A loop tryptophan is the landmark of this binding site, with a tyrosine in another loop as its partner landmark. Both belong to C-type lectin domain family 17, member A-like, from the lancelet Branchiostoma lanceolatum, and the binder set against them is a small helical protein of 66 residues. Every structure and outcome below is computed; nothing here has been measured at the bench.

Target sequence: MINIGVSVSQCPDQSIAFNHACYEFSTEELEYDDAKQYCEDRSGTLAMPKTAAVDAYIVGILQYYSSGYPHGYWIGVEEGYQKEPTWSDGTPVWSLTGCRYEVFDEGEPYFPGIRTRMPPQCVMIRTYETPTDFVWMTDTCWEAKRFVCQFGE

Starting binder sequence: MNKKEKIKEKKKMKREISKEYKIYKKLFFKSKKGELSPEEQKEFQEVKQKLKEMLEELAELEKELQ

Predicted structure:
């Protein structure tokens, strides 16, 4: 059953939702920092698909609403201090001791380093390939893209 | 240029840099695999130089807006 809300105001408290969270799939495009702030202003975060089940849920929604959308959707994965992917809550995507889930495209993520002069890189779900290719990759954080917020856990 | 025009120019520069960076990234991955054609090797060097120049221009404009 798909979550009936795409925002906190539209997400029934008792009828959520995948894994005790509501997910909003934007129709607006924002640069990464603005998308992150949008979610946080509403007491959520950019989506952090930390398990295969959550990722499959998000990808499943994107297949029906966003297949062919040429710019991808921002998610809450950022460059860490050692060029490693880091969830926007500060925990490592490549956990050494816990569950570890990621579906980066081959060669991804490519982070140039947070202290370089190169354009900053953020992580999106690619939505312009077949559904089996809705994987994660970096793109320049200044790009305006749709995004996914999560609310709750 | 006044402040409004500089902010507008900064935004335009960022978009152009993003487009150039995508080209750079594609060629970088092909270079790592040893798969650049002679035309692509020339393009890769041109993109690297153009990106360097664009980033320097952006940095200068950002100083002027401080």
């Amino acid at each position: 059953m798909i979550n009936i809300g795409v925002s906190v105001s539209q997400c029934p408290d008792q009828s959520i939702a995948f894994n005790h969270a509501c997910y909003e799939f934007s129709t607006e495009e924002l640069e990464y920092d603005d998308a992150k702030q949008y979610c946080e202003d509403r007491s959520g975060t950019l989506a952090m698909p930390k398990t295969a089940a959550v990722d499959a849920y998000i990808v499943g929604i994107l297949q029906y609403y966003s297949s062919g959308y040429p710019h991808g959707y921002w998610i809450g994965v950022e460059e860490g201090y050692q060029k490693e992917p880091t969830w926007s809550d500060g925990t490592p995507v490549w956990s050494l001791t816990g569950c570890r889930y990621e579906v980066f495209d081959e060669g991804e993520p490519y982070f140039p380093g947070i202290r370089t002069r190169m354009p900053p890189q953020c992580v999106m779900i690619r939505t312009y390939e077949t559904p089996t290719d809705f994987v994660w990759m970096t793109d320049t954080c200044w790009e305006a893209k749709r995004f996914v917020c999560q609310f709750g856990e | 240029m006044n402040k409004k025009e500089k902010i507008k120019e900064k935004k335009k520069m960022k978009r152009e840099i993003s487009k150039e960076y995508k080209i750079y990234k594609k060629l970088f991955f092909k270079s790592k695999k040893g798969e650049l054609s002679p035309e692509e090797q020339k393009e890769f060097q041109e993109v690297k130089q153009k990106l360097k120049e664009m980033l320097e221009e952006l940095a200068e404009l950002e100083k002027e807006l401080q």

The tryptophan is Trp142 and the tyrosine is Tyr110. Around them lie the target's Gly107, Glu108, Arg117, Met118, Pro119 and Glu143, with Thr138 and Thr140 on neighbouring strands. In the starting binder, helix 1 does most of the work: Lys14 and Ile17 rest on Trp142, Ser18 reaches Glu143, and Tyr24, Phe28 and Phe29 gather around Tyr110. Lys25 pairs with Glu108 and hydrogen-bonds to Thr138. Helix 2 adds Leu55 and Leu58. This starting binder is the first current lead.

Summarise the binding consequence of the p.Lys14Gln/p.Leu55Met variant for the target.

Result: Much reduced predicted binding; the current lead stays. Lys14 lies against the target's Trp142, and Leu55 in helix 2 covers Met118 and Pro119. With both swaps, the model no longer places the binder reliably. Losing the lysine's positive charge beside an aromatic ring may contribute, but the pair cannot show which swap does the harm.

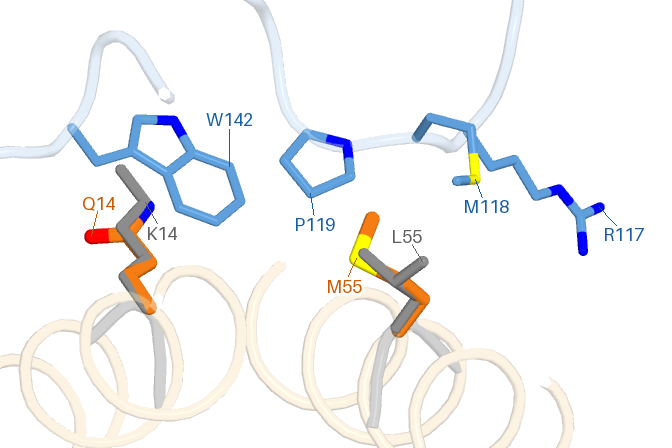
Close-up of p.Lys14Gln/p.Leu55Met laid onto the earlier design's pose, near the target's Trp142, Met118 and Pro119: old side chains gray, new ones orange, target residues blue. Only one of the repeated predictions is pictured each time, with dashes for its possible hydrogen bonds; a bond that most other predictions lack is treated as absent in the text.

Determine whether the p.Phe29Trp variant retains, exceeds, or falls short of the predicted binding of the current lead.

Result: It is predicted to fall short, so the lead is unchanged. Phe29, in helix 1, sits on the target's Gly107 and Tyr110. The tryptophan variant has no dependable modelled pose, so no replacement contacts can be read. Tryptophan is also aromatic, which suggests that its extra bulk is the problem.

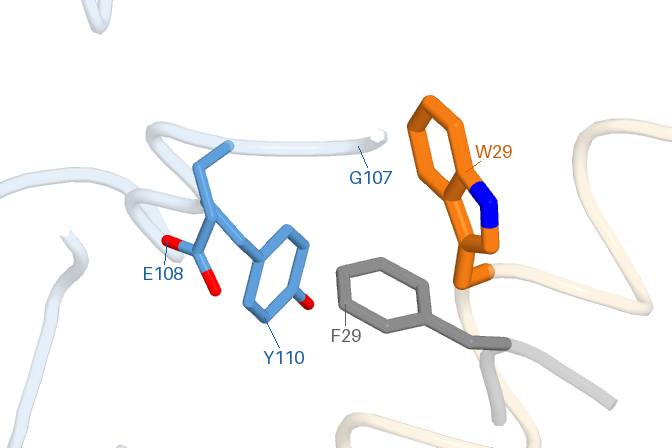
Close-up of p.Phe29Trp beside the target's Gly107, Glu108 and Tyr110.

Please excuse the basic question, but what does p.Ser18Gln do to affinity for the target?

Result: It is expected to reduce it greatly, and the lead stands. Ser18, in the middle of the helix 1 face, hydrogen-bonds to the target's Glu143 and touches it closely. Glutamine can also hydrogen-bond, yet the model finds no trustworthy placement for this variant. The longer side chain is probably too large for the spot.

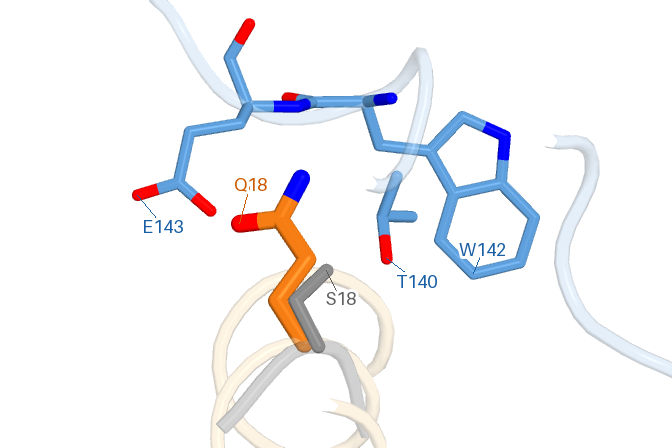
Close-up of p.Ser18Gln beside the target's Thr140, Trp142 and Glu143.

How would p.Ile17Phe change the interaction with the target?

Result: It would weaken it severely, by prediction, and the swap is not kept. Ile17 is a helix 1 residue resting on the target's Trp142. Phenylalanine keeps the greasy character but is bigger and flat, and the predicted pose becomes unreliable. The likely inference is that size and shape matter here as well as hydrophobicity.

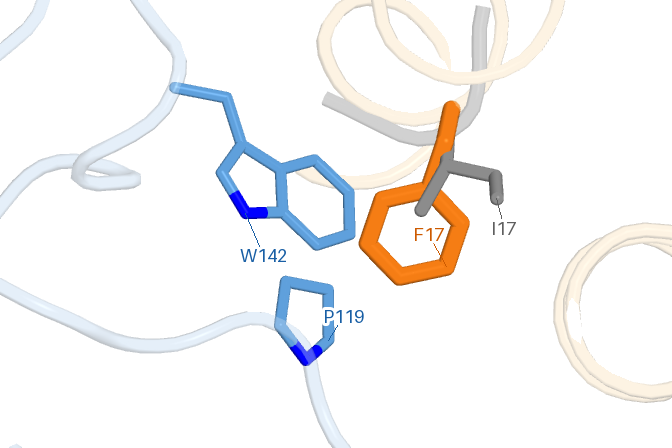
Close-up of p.Ile17Phe laid onto the earlier design's pose, with the target's Pro119 and Trp142.

Is predicted binding to the target worse or better with p.Lys14Phe?

Result: Much worse, so Lys14 remains in the lead. In that lead the lysine's side chain lies along the target's Trp142. An aromatic replacement might be expected to suit a tryptophan, but the modelled complex loses its definite pose. Loss of the positive charge is a plausible reason, with the added ring bulk another.

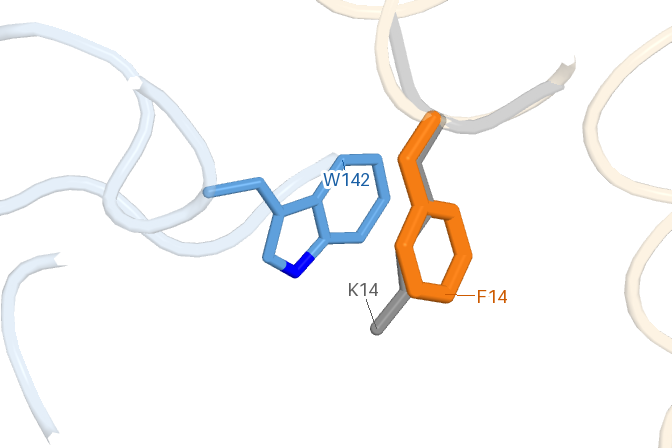
Close-up of p.Lys14Phe laid onto the earlier design's pose, with the target's Trp142.

What happens to binding if we go with p.Lys22Arg?

Result: Nothing much, according to the prediction; it is roughly unchanged, and the lead keeps its lysine. Lys22, on helix 1, forms salt bridges with the target's Asp139 and Glu143. Arginine forms the same ones. Since both side chains carry a positive charge, an even exchange is reasonable.

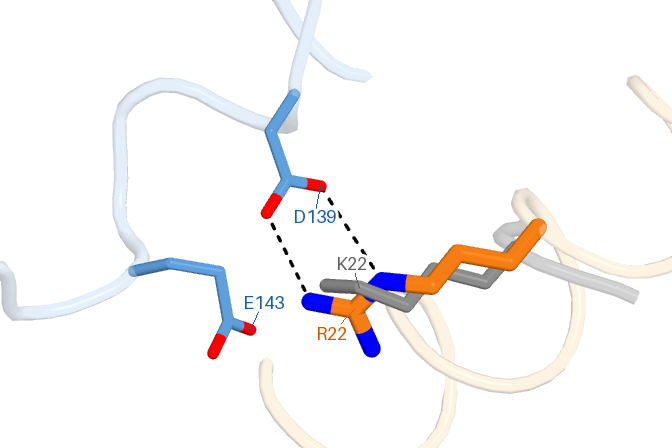
Close-up of p.Lys22Arg beside the target's Asp139 and Glu143.

Summarise the binding consequence of the p.Ser18Trp variant for the target.

Result: Strongly reduced predicted binding; the lead is retained. Ser18 supplies a compact hydrogen bond to the target's Glu143. Tryptophan is far larger, and the variant cannot be positioned with confidence. Like the glutamine swap at this position, it fits the inference that only a small side chain is accommodated.

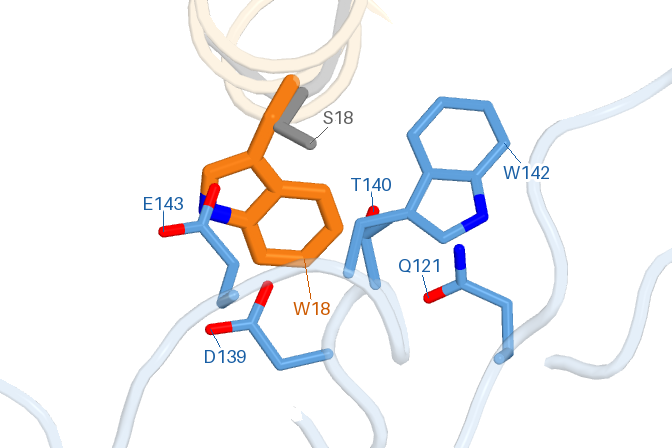
Close-up of p.Ser18Trp laid onto the earlier design's pose, with the target's Gln121, Asp139, Thr140, Trp142 and Glu143.

Determine whether the p.Lys14Phe/p.Tyr21Ile variant retains, exceeds, or falls short of the predicted binding of the current lead.

Result: It falls far short in the prediction, and neither swap is carried forward. Lys14 contacts the target's Trp142, while Tyr21 covers Met118, Pro119 and Gln121; the variant leaves no pose to rely on. Because p.Lys14Phe alone is already predicted to be very damaging, it could account for the result, and the effect of isoleucine at 21 stays unknown.

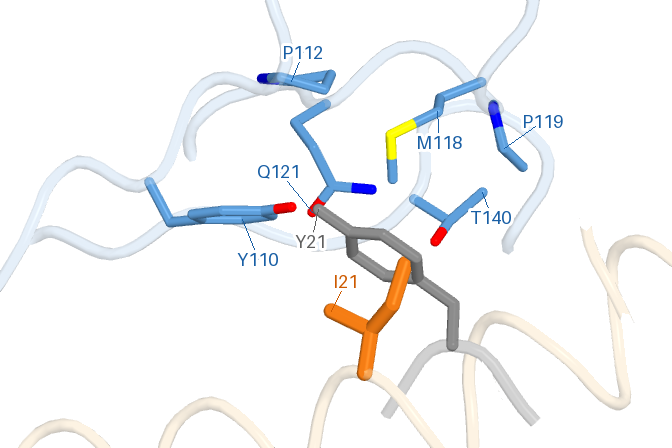
Close-up of p.Tyr21Ile beside the target's Tyr110, Met118, Pro119 and Gln121.

Please excuse the basic question, but what does p.Phe28Lys do to affinity for the target?

Result: It is predicted to lower it sharply, so Phe28 stays. This helix 1 residue meets the target's Tyr110, ring residue against ring residue. Lysine brings charge and no ring, and the model cannot settle on a pose. Loss of aromatic, hydrophobic contact is the simplest inference.

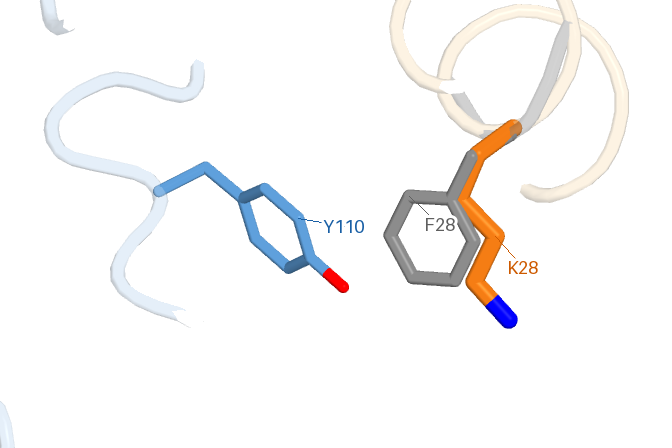
Close-up of p.Phe28Lys laid onto the earlier design's pose, with the target's Tyr110.

How would p.Phe28Tyr/p.Lys52Asn change the interaction with the target?

Result: It would strengthen it, by prediction, and both swaps enter the current lead. Tyr28 keeps its place against the target's Tyr110, as expected of another aromatic residue. Position 52, in helix 2, has no steady target contact before or after. The contacts therefore don't explain the gain, and it cannot be assigned to either swap.

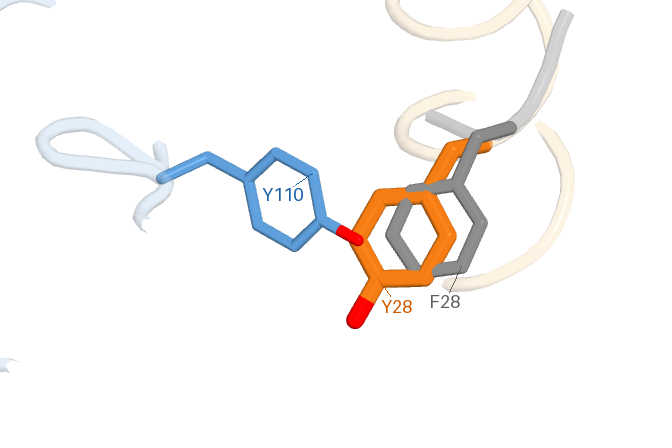
Close-up of p.Phe28Tyr beside the target's Tyr110.

Is predicted binding to the target worse or better with p.Phe29His?

Result: Worse, and the lead keeps Phe29. There, the phenylalanine touches the target's Gly107, Glu108 and Tyr110; His29 holds on to Tyr110 alone. Histidine is smaller and more polar than phenylalanine, which probably makes it a poorer filler for this patch.

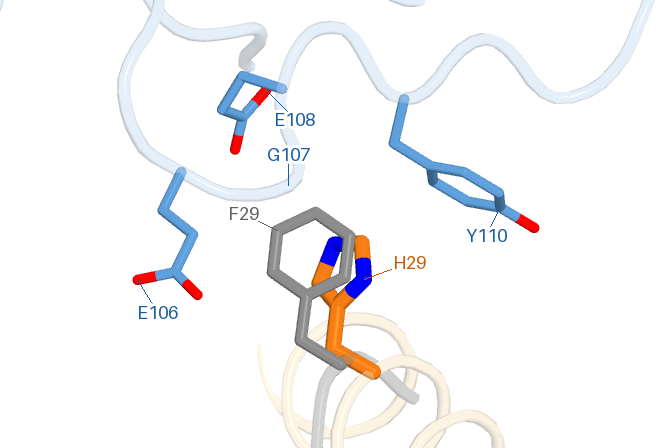
Close-up of p.Phe29His beside the target's Glu106, Gly107, Glu108 and Tyr110.

What happens to binding if we go with p.Tyr24Met?

Result: It is expected to get weaker, so Tyr24 is kept. That helix 1 tyrosine hydrogen-bonds to the target's Tyr110 and lies against both Tyr110 and Met118. Met24 has only a marginal touch on Tyr110, although the binder's Tyr21 moves into contact with the same residue. Methionine has neither ring nor hydroxyl, a likely reason for the loss.

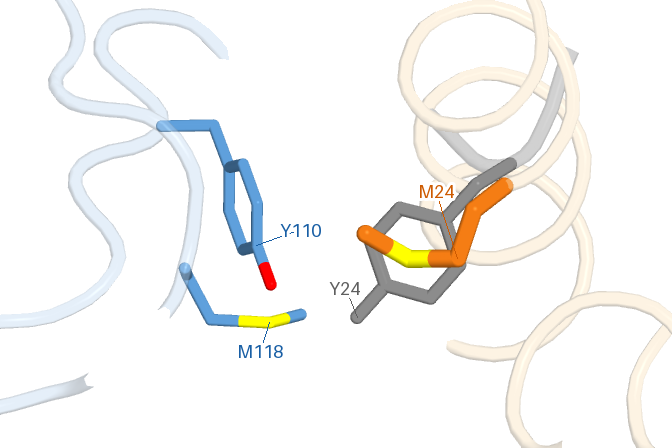
Close-up of p.Tyr24Met beside the target's Tyr110 and Met118.

Summarise the binding consequence of the p.Tyr21Asn variant for the target.

Result: Enhanced predicted binding, and Asn21 joins the current lead. Tyr21 covers the target's Met118, Pro119 and Gln121; Asn21 keeps Pro119 and gains a hydrogen bond to Tyr110. Elsewhere the binder's Lys32 hydrogen-bonds to the backbone of Gly107, Leu51 meets Pro119 and Asn52 meets Arg117. Lost are the Lys22 salt bridges and the Tyr24 hydrogen bond. A smaller, polar side chain may allow this favourable rearrangement.

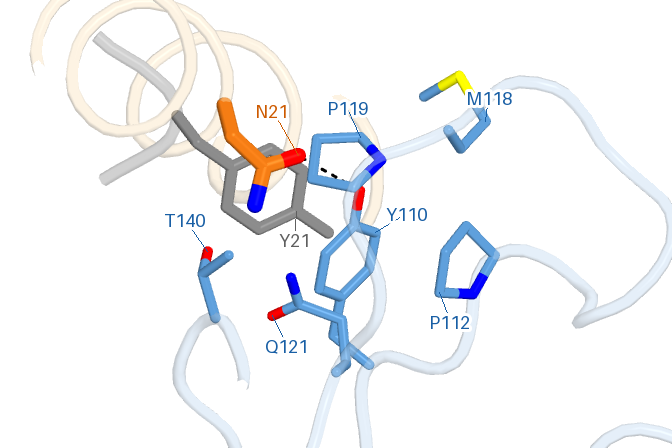
Close-up of p.Tyr21Asn beside the target's Tyr110, Met118, Pro119, Gln121 and Thr140.

Determine whether the p.Phe29Tyr/p.Leu55Trp variant retains, exceeds, or falls short of the predicted binding of the current lead.

Result: It falls well short in the prediction, and the lead is untouched. Tyr29 gains a hydrogen bond to the target's Glu108 but leaves Tyr110; Trp55 keeps the contacts of Leu55 and adds Pro120 and Trp142. The binder's Asn21 also loses its hydrogen bond to Tyr110. Weaker engagement of Tyr110 may matter, but the swaps are not separated, and the added contacts don't explain so large a drop.

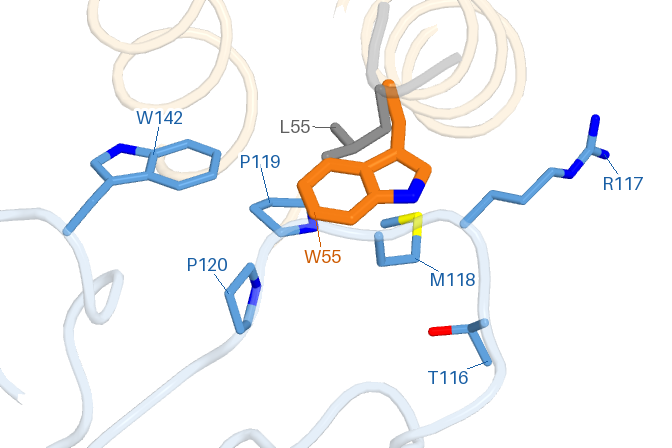
Close-up of p.Leu55Trp beside the target's Arg117, Met118, Pro119, Pro120 and Trp142.

Please excuse the basic question, but what does p.Tyr28Phe do to affinity for the target?

Result: It is predicted to leave it about the same, so the lead keeps Tyr28. Either residue rests on the target's Tyr110, consistent with a need for an aromatic ring rather than a hydroxyl. This also hints that tyrosine at 28 was not the main source of the earlier paired gain, though Asn21 has since altered the surroundings.

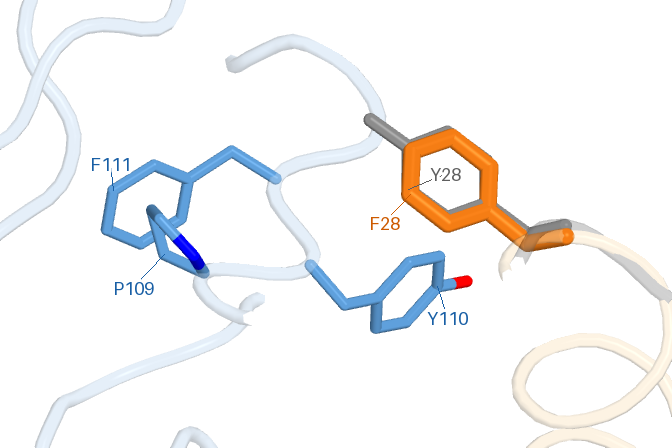
Close-up of p.Tyr28Phe beside the target's Pro109, Tyr110 and Phe111.

How would p.Leu55Glu change the interaction with the target?

Result: It would weaken it drastically, on the model's account, and Leu55 stays. This helix 2 leucine covers the target's Arg117, Met118 and Pro119. With glutamate the pose is no longer dependable. Arg117 might welcome a negative charge, but a charged group is probably a poor match for the hydrophobic Met118 and Pro119.

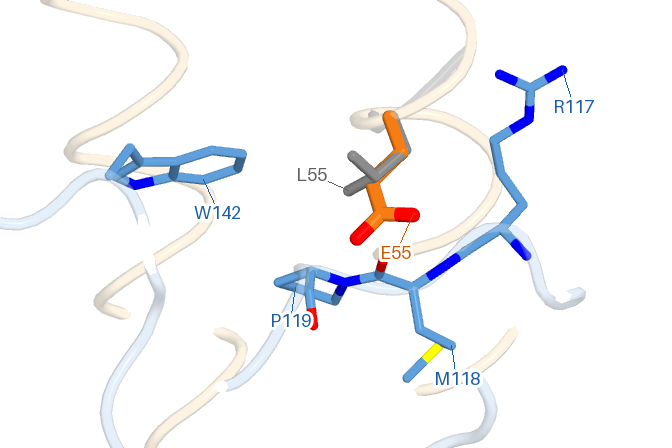
Close-up of p.Leu55Glu laid onto the earlier design's pose, with the target's Arg117, Met118, Pro119 and Trp142.

Is predicted binding to the target worse or better with p.Leu55Met?

Result: Better, and Met55 enters the lead. It keeps Leu55's contacts with the target's Arg117, Met118 and Pro119 and adds Trp142. Methionine's longer, flexible, hydrophobic chain plausibly explains the extra reach. The same swap appeared earlier beside p.Lys14Gln in a much poorer variant, which points suspicion at the glutamine, though the rest of the binder differed then.

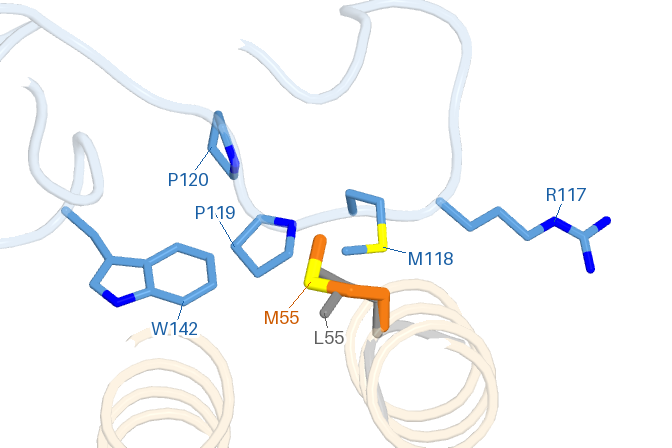
Close-up of p.Leu55Met beside the target's Arg117, Met118, Pro119, Pro120 and Trp142.

The best design overall is this current lead, carrying p.Tyr21Asn, p.Phe28Tyr, p.Lys52Asn and p.Leu55Met. It is predicted to bind far better than the starting binder, with a confidently modelled interface.

Final binder sequence: MNKKEKIKEKKKMKREISKENKIYKKLYFKSKKGELSPEEQKEFQEVKQKLNEMMEELAELEKELQ

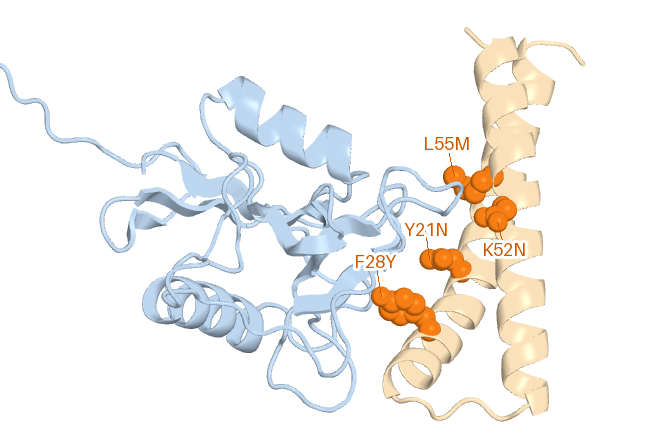
The whole final complex, target pale blue and binder pale orange, with the side chains that differ from the start shown as orange spheres.

What does this target want from a binder? Around Trp142, the predictions favor lysine at 14 and isoleucine at 17, with phenylalanine disfavored at both. Position 18 calls for a small serine hydrogen-bonding near Glu143; larger side chains fare badly. Around Tyr110, they favor tyrosine over methionine at 24, an aromatic residue rather than lysine at 28, and phenylalanine over tryptophan or histidine at 29. Asparagine beats tyrosine at 21, where it hydrogen-bonds to Tyr110 and Thr140 in the final model.

Across Met118, Pro119 and Trp142, position 55 wants a flexible hydrophobic residue: methionine is preferred to leucine, and glutamate is to be avoided. Lys25, never varied, pairs with Glu108 and hydrogen-bonds to Thr138, so keeping it is sensible. Lys22 tolerates arginine, and its salt bridges are absent from the final model, so it seems less critical. Some questions stay open, because the swaps came in pairs: glutamine at 14, isoleucine at 21, tyrosine at 29, tryptophan at 55 and the share owed to Asn52.